The surface this binder covers is a hydrophobic groove between helices in the C-terminal part of an EF-hand domain-containing protein from a eukaryote. Phenylalanine, leucine and methionine line the groove, glutamates dot its rim, and a stretch from near the target's N-terminus lies alongside.

The target sequence is: MWKYSPEASNYRKPGLSTAQRKKSGLKPELTEEQKQEIREAFDLFDADGSGSIDVKELKVAMRALGFEPKKEEVKKMIADIDKEGSGTIEFEDFLAMMTQKMSEKDSKEEILKAFRLFDDDGTGKISFKNLKRVAKELGENLTDEELQEMIDEADRDGDGEVNEQEFLRIMKKTSLY

We start from this 63-residue minibinder: SAYMVALFARLFLKTLKKELENMPPGPPLSDEERLRFIRFIDEALVVLKAEIPYLREERRRNQ

Backbone model:
């Protein structure tokens, strides 16, 4: 996900539903308060007011916004933004990057809340029984076959149930965020 | 499969919407933020309502 622009790279094969909706389907737009927080974090490191900060400040700027990115993650983010090797990050690139990161953090938190609502018996996993209950409560007419296939799609370790990481993985496959 | 992913997305969005609708007013979300999230979810659910029948038929044909 993550860029809103229609000119962003789209290498998906035909036959998926990407043509109908924008890629940022799950996340709401950032609030003006969130945008202001991002501006303020950036401005802490833009000492000369140029509209650019040193790439070396990226990790610290992200920490000012409450993130704890790993070294490898920061390196990848810099590579994605500073393709020309200028050594600097412009505000618009920082804004786009942090918009994405804030959306992912918010989405992860909401996904885990939903996981706990699915796992109402507190086993740490979503069972077939849990999934069937949720579908029934939401008025979904899913067959037992469909419910089992949903579990099978998410279940990577083969235990017949869906743990938190498997749930997160399947939710990230949705084009909604 | 795209069908199973869409089914998960629908259950997730409906669960999230139900949570947002039962949330008391005030922190961590303002009423405006909460209503905006709900509207966004409803728009996504409209897309899924149109797509899921197509994906179900595509899966049926490939079985």
């Amino acid at each position: 996900m993550w860029k809103y622009s229609p000119e962003a790279s789209n290498y998906r094969k035909p036959g998926l539903s990407t043509a109908q909706r924008k890629k940022s389907g799950l996340k709401p737009e950032l609030t003006e308060e969130q945008k202001q927080e991002i501006r303020e974090a950036f401005d802490l490191f833009d000492a000369d007011g140029s509209g650019s900060i040193d790439v070396k400040e990226l990790k610290v700027a992200m920490r000012a916004l409450g993130f704890e990115p790993k070294k490898e993650e920061v390196k990848k983010m810099i590579a994605d933004i500073d393709k020309e090797g200028s050594g600097t990050i412009e505000f618009e690139d920082f804004l786009a990057m942090m918009t994405q990161k804030m959306s992912e953090k918010d989405s992860k938190e909401e996904i885990l809340k939903a996981f706990r609502l699915f796992d109402d018996d507190g086993t740490g996993k979503i069972s077939f029984k849990n999934l069937k209950r949720v579908a029934k409560e939401l008025g979904e007419n899913l067959t037992d076959e469909e419910l089992q296939e949903m579990i099978d799609e998410a279940d990577r370790d083969g235990d017949g149930e869906v743990n938190e990481q498997e749930f997160l993985r399947i939710m990230k496959k949705t084009s909604l965020y | 499969s795209a069908y199973m992913v869409a089914l998960f997305a629908r259950l997730f969005l409906k669960t999230l919407k139900k949570e947002l609708e039962n949330m008391p007013p005030g922190p961590p979300l303002s009423d405006e933020e909460r209503l905006r999230f709900i509207r966004f979810i409803d728009e996504a659910l409209v897309v899924l309502k149109a797509e899921i029948p197509y994906l179900r038929e595509e899966r049926r044909r490939n079985q």

Its first helix lies in the groove, while its second makes more scattered contacts. Every structure and effect here comes from computed assessment of the interface, not from measurement. We compare each variant with the parent sequence, meaning the best design up to that point.

We begin with p.Lys14Leu, in the first helix, and predicted binding is essentially unchanged. Lysine rests against the target's Leu138 and Glu140 and forms a salt bridge with the glutamate. Leucine keeps both neighbours but cannot make the bridge, and the binder shifts. That charge pair appears dispensable.

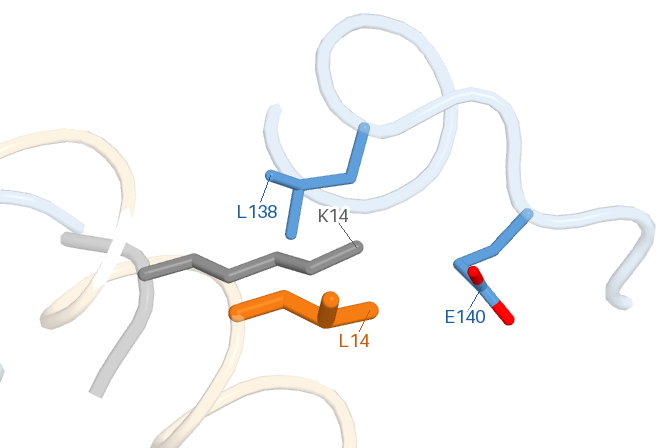
The p.Lys14Leu change beside Leu138 and Glu140, with the old side chain in gray, the new one in orange and target residues in blue. These views use one predicted model apiece and draw its polar contacts as dashes; only those that persist from model to model count as bonds in the text.

In the second helix, p.Glu51Asn is predicted to bind about as well as the parent sequence. The glutamate has no lasting contact with the target, and the asparagine, in a shifted pose, only grazes target Tyr11 and Arg12.

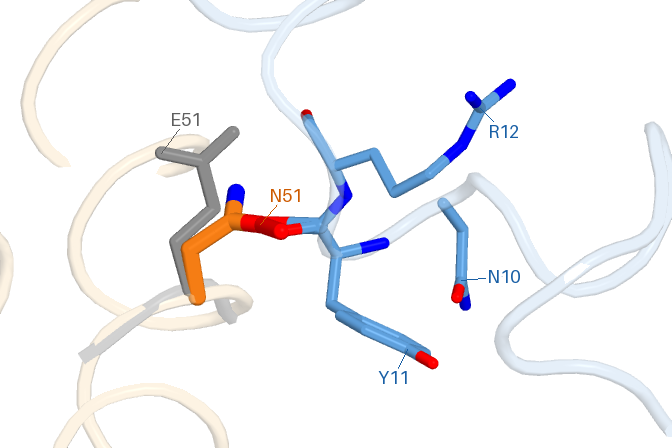
The p.Glu51Asn change near target Asn10, Tyr11 and Arg12, with the old binder laid onto the new pose.

At the same position, p.Glu51Val also leaves predicted binding about the same. Valine finds no steady partner either. As the binder shifts, its Val5 picks up target Ile170 and its Leu11 loses target Phe118, with no evident net effect.

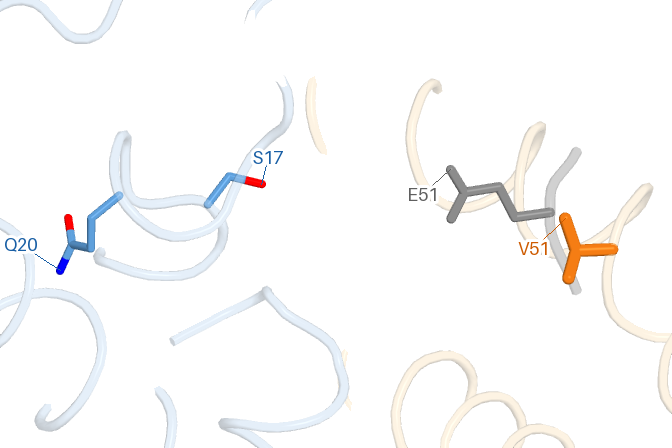
The p.Glu51Val change with target Ser17 and Gln20.

Back in the first helix, p.Thr15Val makes little difference to predicted binding. Replacing the hydroxyl with a methyl preserves contact with target Leu117 and Phe118 and adds Ala114, although the pose moves and binder Leu11 loses Phe118. The two side chains have similar shapes, which may be why either serves.

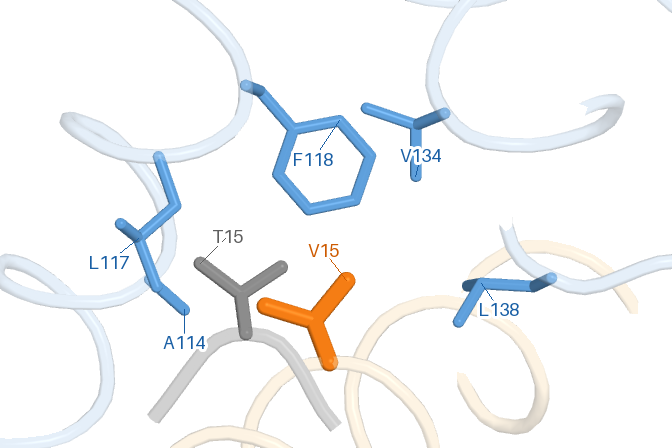
The p.Thr15Val change among target Ala114, Leu117, Phe118, Val134 and Leu138.

When p.Met4Asn and p.Arg59His come together, one in each helix, predicted binding is again largely unchanged. Despite a shift in pose, Asn4 lies against target Glu149, Met150 and Glu153, just as methionine does. His59 offers Glu149 a hydrogen bond in place of arginine's salt bridge. The starting design remains our parent sequence.

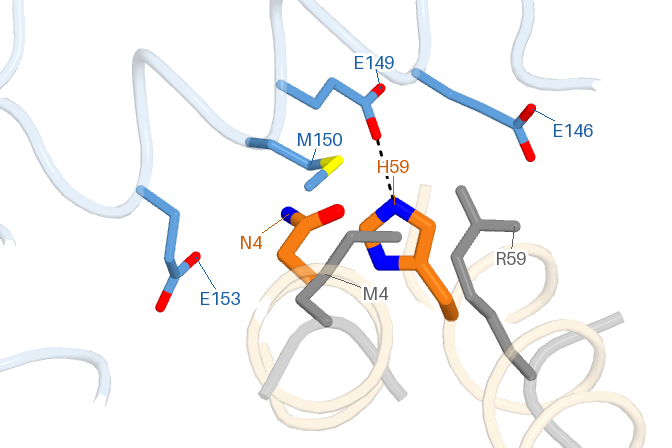
The p.Met4Asn and p.Arg59His changes with target Glu146, Glu149, Met150 and Glu153.

Now take p.Phe8Trp, in the first helix: this variant is predicted to bind far better. Phenylalanine sits in a pocket formed by target Met150, Ala154, Phe167, Ile170 and Met171. Tryptophan keeps all of these, extends to Phe118, Leu131 and Val162, and makes a hydrogen bond to the backbone of Met150.

The likely explanation is that the larger indole ring fills spare hydrophobic space while supplying an NH donor that phenylalanine lacks. The binder also resettles, bringing its Glu51 against target Gly15. We carry Trp8 forward.

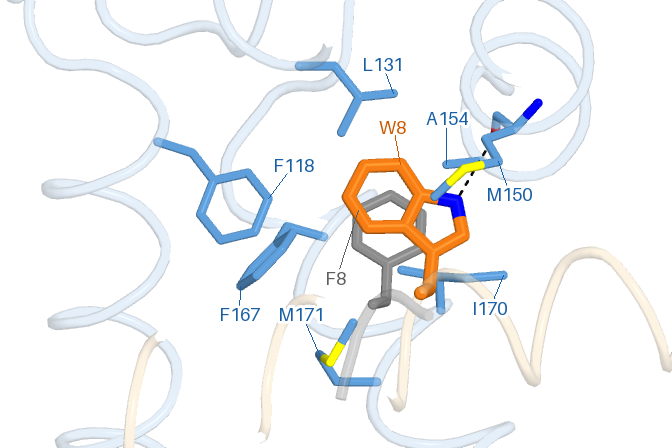
The p.Phe8Trp change among target Phe118, Leu131, Met150, Ala154, Phe167, Ile170 and Met171.

From this new parent sequence, p.Trp8Ile greatly reduces predicted binding. Isoleucine retains only target Met150, Ile170 and Met171, and the hydrogen bond disappears. In the altered pose, binder Val5 gains target Glu153 and binder Leu11 gains Leu142, but these do not compensate. Hydrophobic character alone seems insufficient for this pocket.

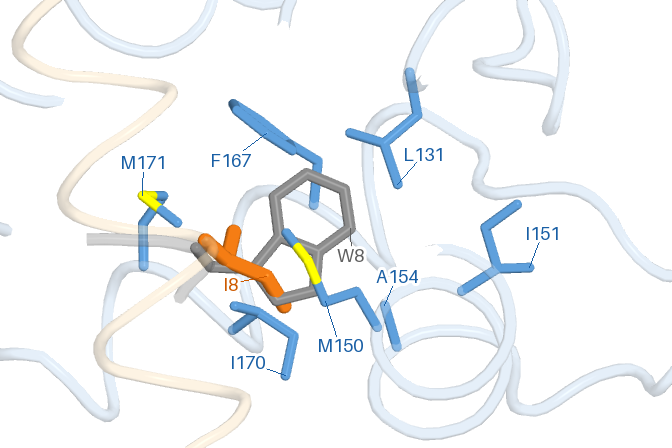
The p.Trp8Ile change with target residues including Leu131, Met150, Phe167 and Ile170.

Pairing p.Phe37Arg with p.Leu48Val, both in the second helix, improves predicted binding. In the parent sequence Phe37 leans on target Leu26, whereas arginine forms a salt bridge with target Glu110. Position 48 has no stable target contact before or after, and binder Phe12 gains target Tyr177. The new charge pair is a plausible contributor, but we cannot separate the effects of the two changes. Both join the parent sequence.

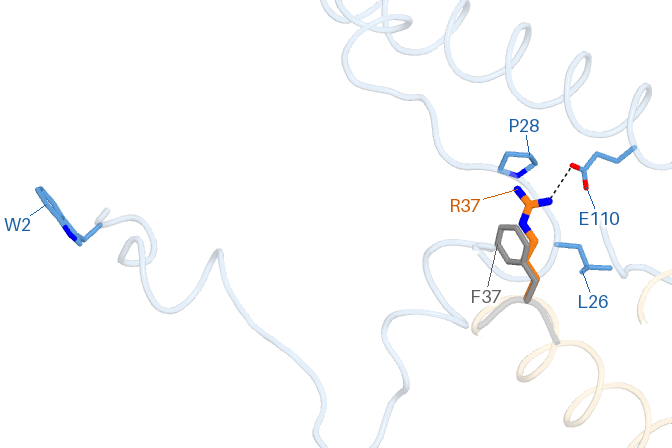
The p.Phe37Arg change with target Trp2, Leu26, Pro28 and Glu110.

On this background we revisit p.Trp8Ile, and the variant is predicted to bind worse. Tryptophan's broad reach shrinks to target Met150 and Ile170, with no hydrogen bond. Seeing a loss in both backgrounds strengthens the inference that the pocket needs a large side chain, and Trp8 stays.

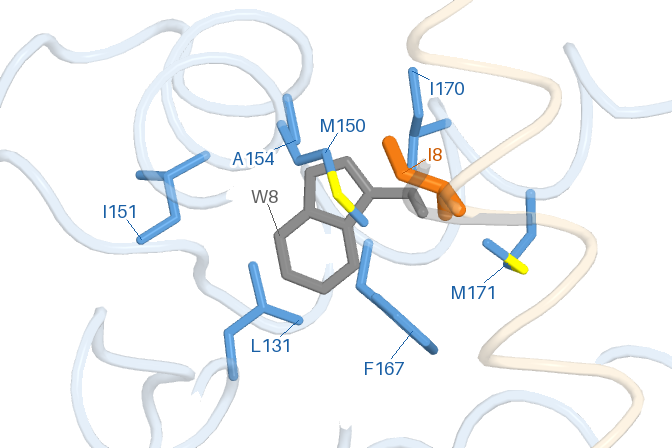
The p.Trp8Ile change amid target residues including Met150, Ala154, Ile170 and Met171.

With p.Lys18Arg, further along the first helix, predicted binding holds roughly steady. Lysine only brushes target Glu137, while arginine forms a salt bridge with it, and another bridge appears between binder Arg59 and target Glu145. The contacts do not explain the lack of gain, though competition from water often limits the value of surface charge pairs.

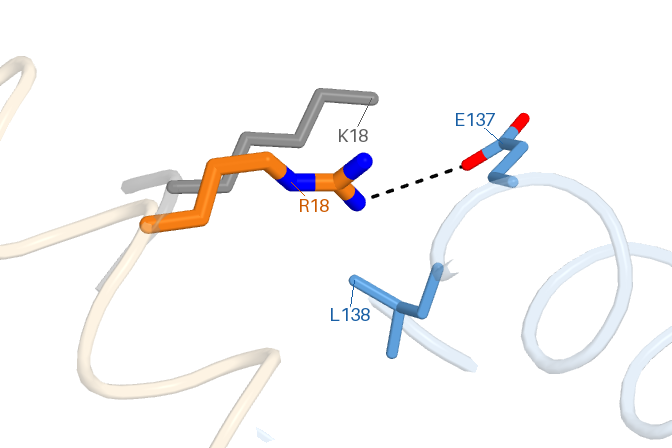
The p.Lys18Arg change beside target Glu137 and Leu138.

Combining p.Trp8Val with p.Leu11Met, a helical turn apart, reduces predicted binding. Val8 touches only target Ile170 and loses the hydrogen bond. At position 11, methionine keeps leucine's contacts with target Ala135 and Met150, gives up Glu140, and adds Leu131, Val134 and Leu138. Given the isoleucine variants, an underfilled pocket is the likely cause, though neither change is tested alone.

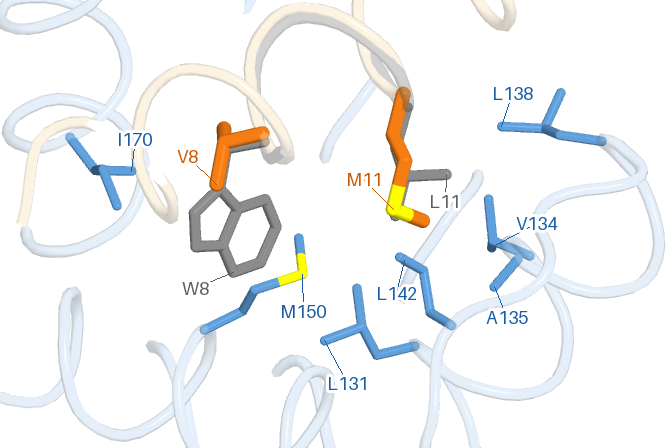
The p.Trp8Val and p.Leu11Met changes with target residues including Leu131, Val134, Met150 and Ile170.

The variant carrying p.Tyr3Leu and p.Pro53Ala is predicted to bind much like the parent sequence. Near the start of the first helix, Tyr3 touches and hydrogen-bonds to target Glu146, whereas leucine has no regular partner. Position 53, in the second helix, makes no steady contact as either residue. Binder Arg56 gains a salt bridge to Glu146, which may offset the lost bond.

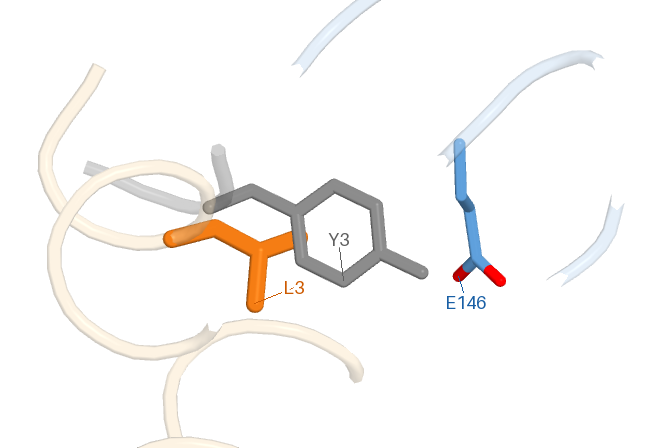
The p.Tyr3Leu change beside target Glu146.

For p.Leu11Val, predicted binding is about the same. Leucine's contacts with target Ala135, Glu140 and Met150 give way to valine's with Phe118 and Leu138. Binder Trp8 also loses target Val162, and binder Phe12 loses Ile111. This part of the groove apparently accepts more than one hydrophobic arrangement.

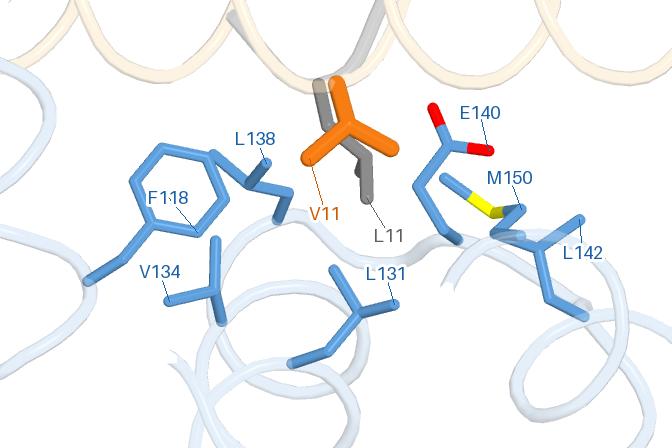
The p.Leu11Val change with target residues including Phe118, Leu138, Glu140 and Met150.

One turn earlier, p.Leu7Phe leaves predicted binding essentially unchanged. Both side chains lie against target Leu142 and Met150, and the ring also reaches Glu146. Extra bulk seems to be accommodated here without benefit, so the parent sequence keeps its leucine.

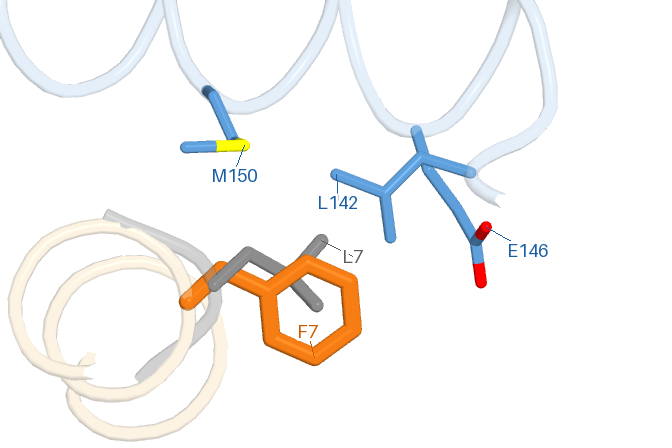
The p.Leu7Phe change with target Leu142, Glu146 and Met150.

Turning to the second helix, p.Phe40Gln is predicted to bind better. Phenylalanine presses against target Gly25 and Leu26, while glutamine only skims Ser24 and Leu26. Around it, binder Ile41 loses target Leu26 and binder Leu13 takes it up. The binder's Trp8 also reaches target Ile126, and its Lys18 forms a salt bridge with Glu137.

Glutamine's own contacts do not account for the gain. Perhaps removing the bulky ring lets the rest of the interface settle more favorably. We carry Gln40 forward.

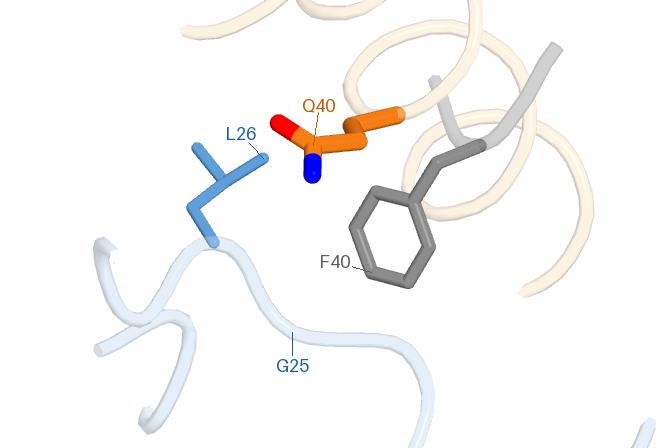
The p.Phe40Gln change beside target Gly25 and Leu26.

With p.Val5His and p.Phe12Glu together in the first helix, predicted binding is reduced. Val5 touches target Lys173 and Thr174, while histidine meets Glu153, Ile170 and Lys173 and hydrogen-bonds to Glu153. Phe12 nestles among target Ile111, Ala114, Phe167, Met171, Leu176 and Tyr177. Glutamate keeps only Ala114, Met171 and Tyr177, adding a hydrogen bond to the tyrosine. Putting a charge in this hydrophobic patch probably costs more than the new bonds return, although the histidine could share responsibility.

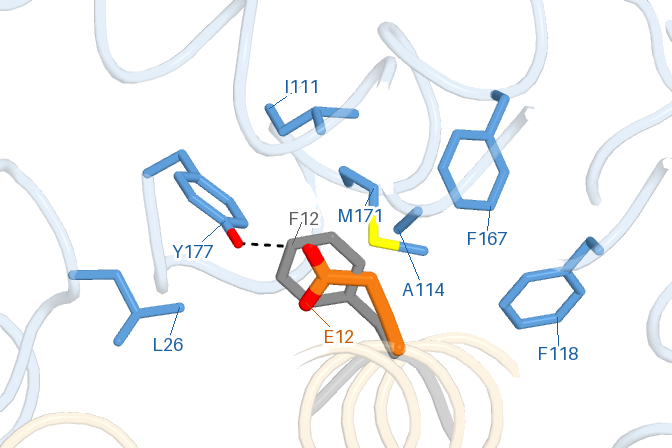
The p.Phe12Glu change with target residues including Ile111, Ala114, Phe167, Met171 and Tyr177.

Returning to position 14, p.Lys14Arg has little effect on predicted binding. Arginine preserves lysine's contacts with target Leu138 and Glu140, including the salt bridge, and adds a hydrogen bond to the Leu138 backbone. Together with the earlier leucine variant, this suggests a tolerant position on the rim.

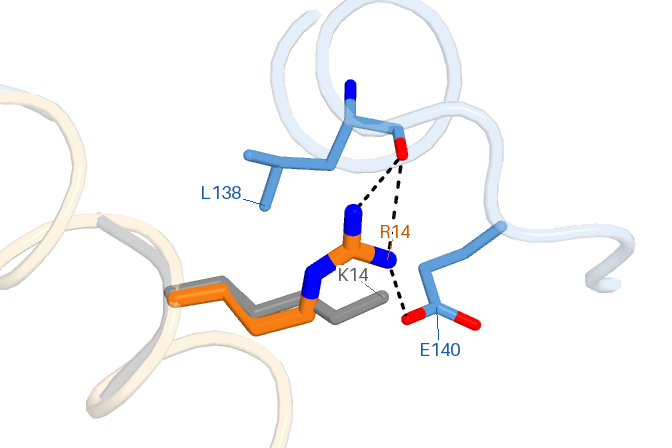
The p.Lys14Arg change beside target Leu138 and Glu140.

The p.Leu7Pro variant is predicted to bind worse. Proline still touches leucine's partners, target Leu142 and Met150, while binder Leu11 loses Met150 and binder Glu19 gains target Lys113. Since phenylalanine is tolerated here, the trouble may lie in the backbone: proline lacks the amide hydrogen used in helical hydrogen bonding, and it could distort the helix right beside Trp8.

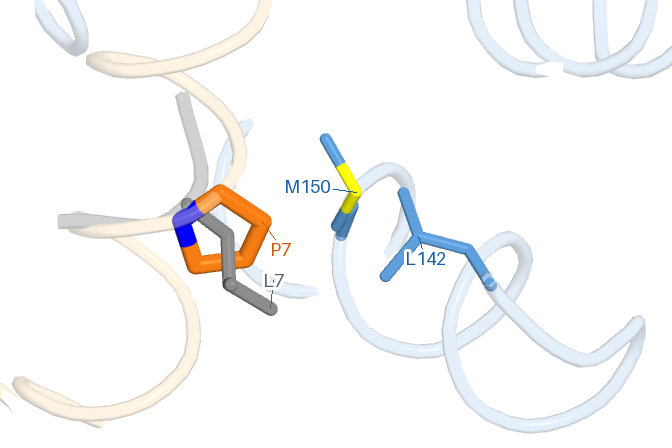
The p.Leu7Pro change beside target Leu142 and Met150.

The best design overall therefore carries p.Phe8Trp, p.Phe37Arg, p.Phe40Gln and p.Leu48Val. It is predicted to bind far better than the starting design, and its interface is modelled with confidence.

Its sequence is: SAYMVALWARLFLKTLKKELENMPPGPPLSDEERLRRIRQIDEALVVVKAEIPYLREERRRNQ

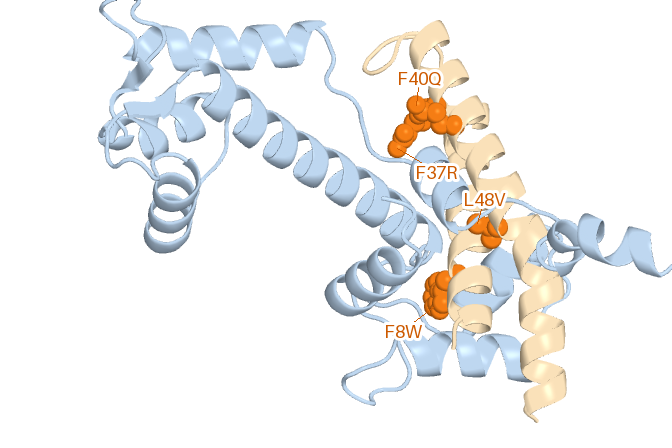
The whole final complex, with the target in pale blue, the binder in pale orange and side chains that differ from the start as orange spheres.

So what does this target want from a binder? Above all, the predictions favor a helix in the groove with tryptophan at position 8, filling the hydrophobic pocket and hydrogen-bonding to the backbone of target Met150. They also support keeping phenylalanine at position 12, though that evidence comes from a paired change. Positions 7, 11 and 15 supply the surrounding packing and allow some choice: leucine or phenylalanine at 7, leucine or valine at 11, and threonine or valine at 15.

On the second helix, the predictions favor glutamine over phenylalanine at position 40, and an arginine at 37 facing target Glu110, tested only alongside valine at 48. Adding or removing individual polar contacts with the target's Glu137, Glu140, Glu146 and Glu149 makes little predicted difference in these variants. What to avoid is a smaller aliphatic side chain at position 8, proline at position 7 and, probably, a negative charge at position 12.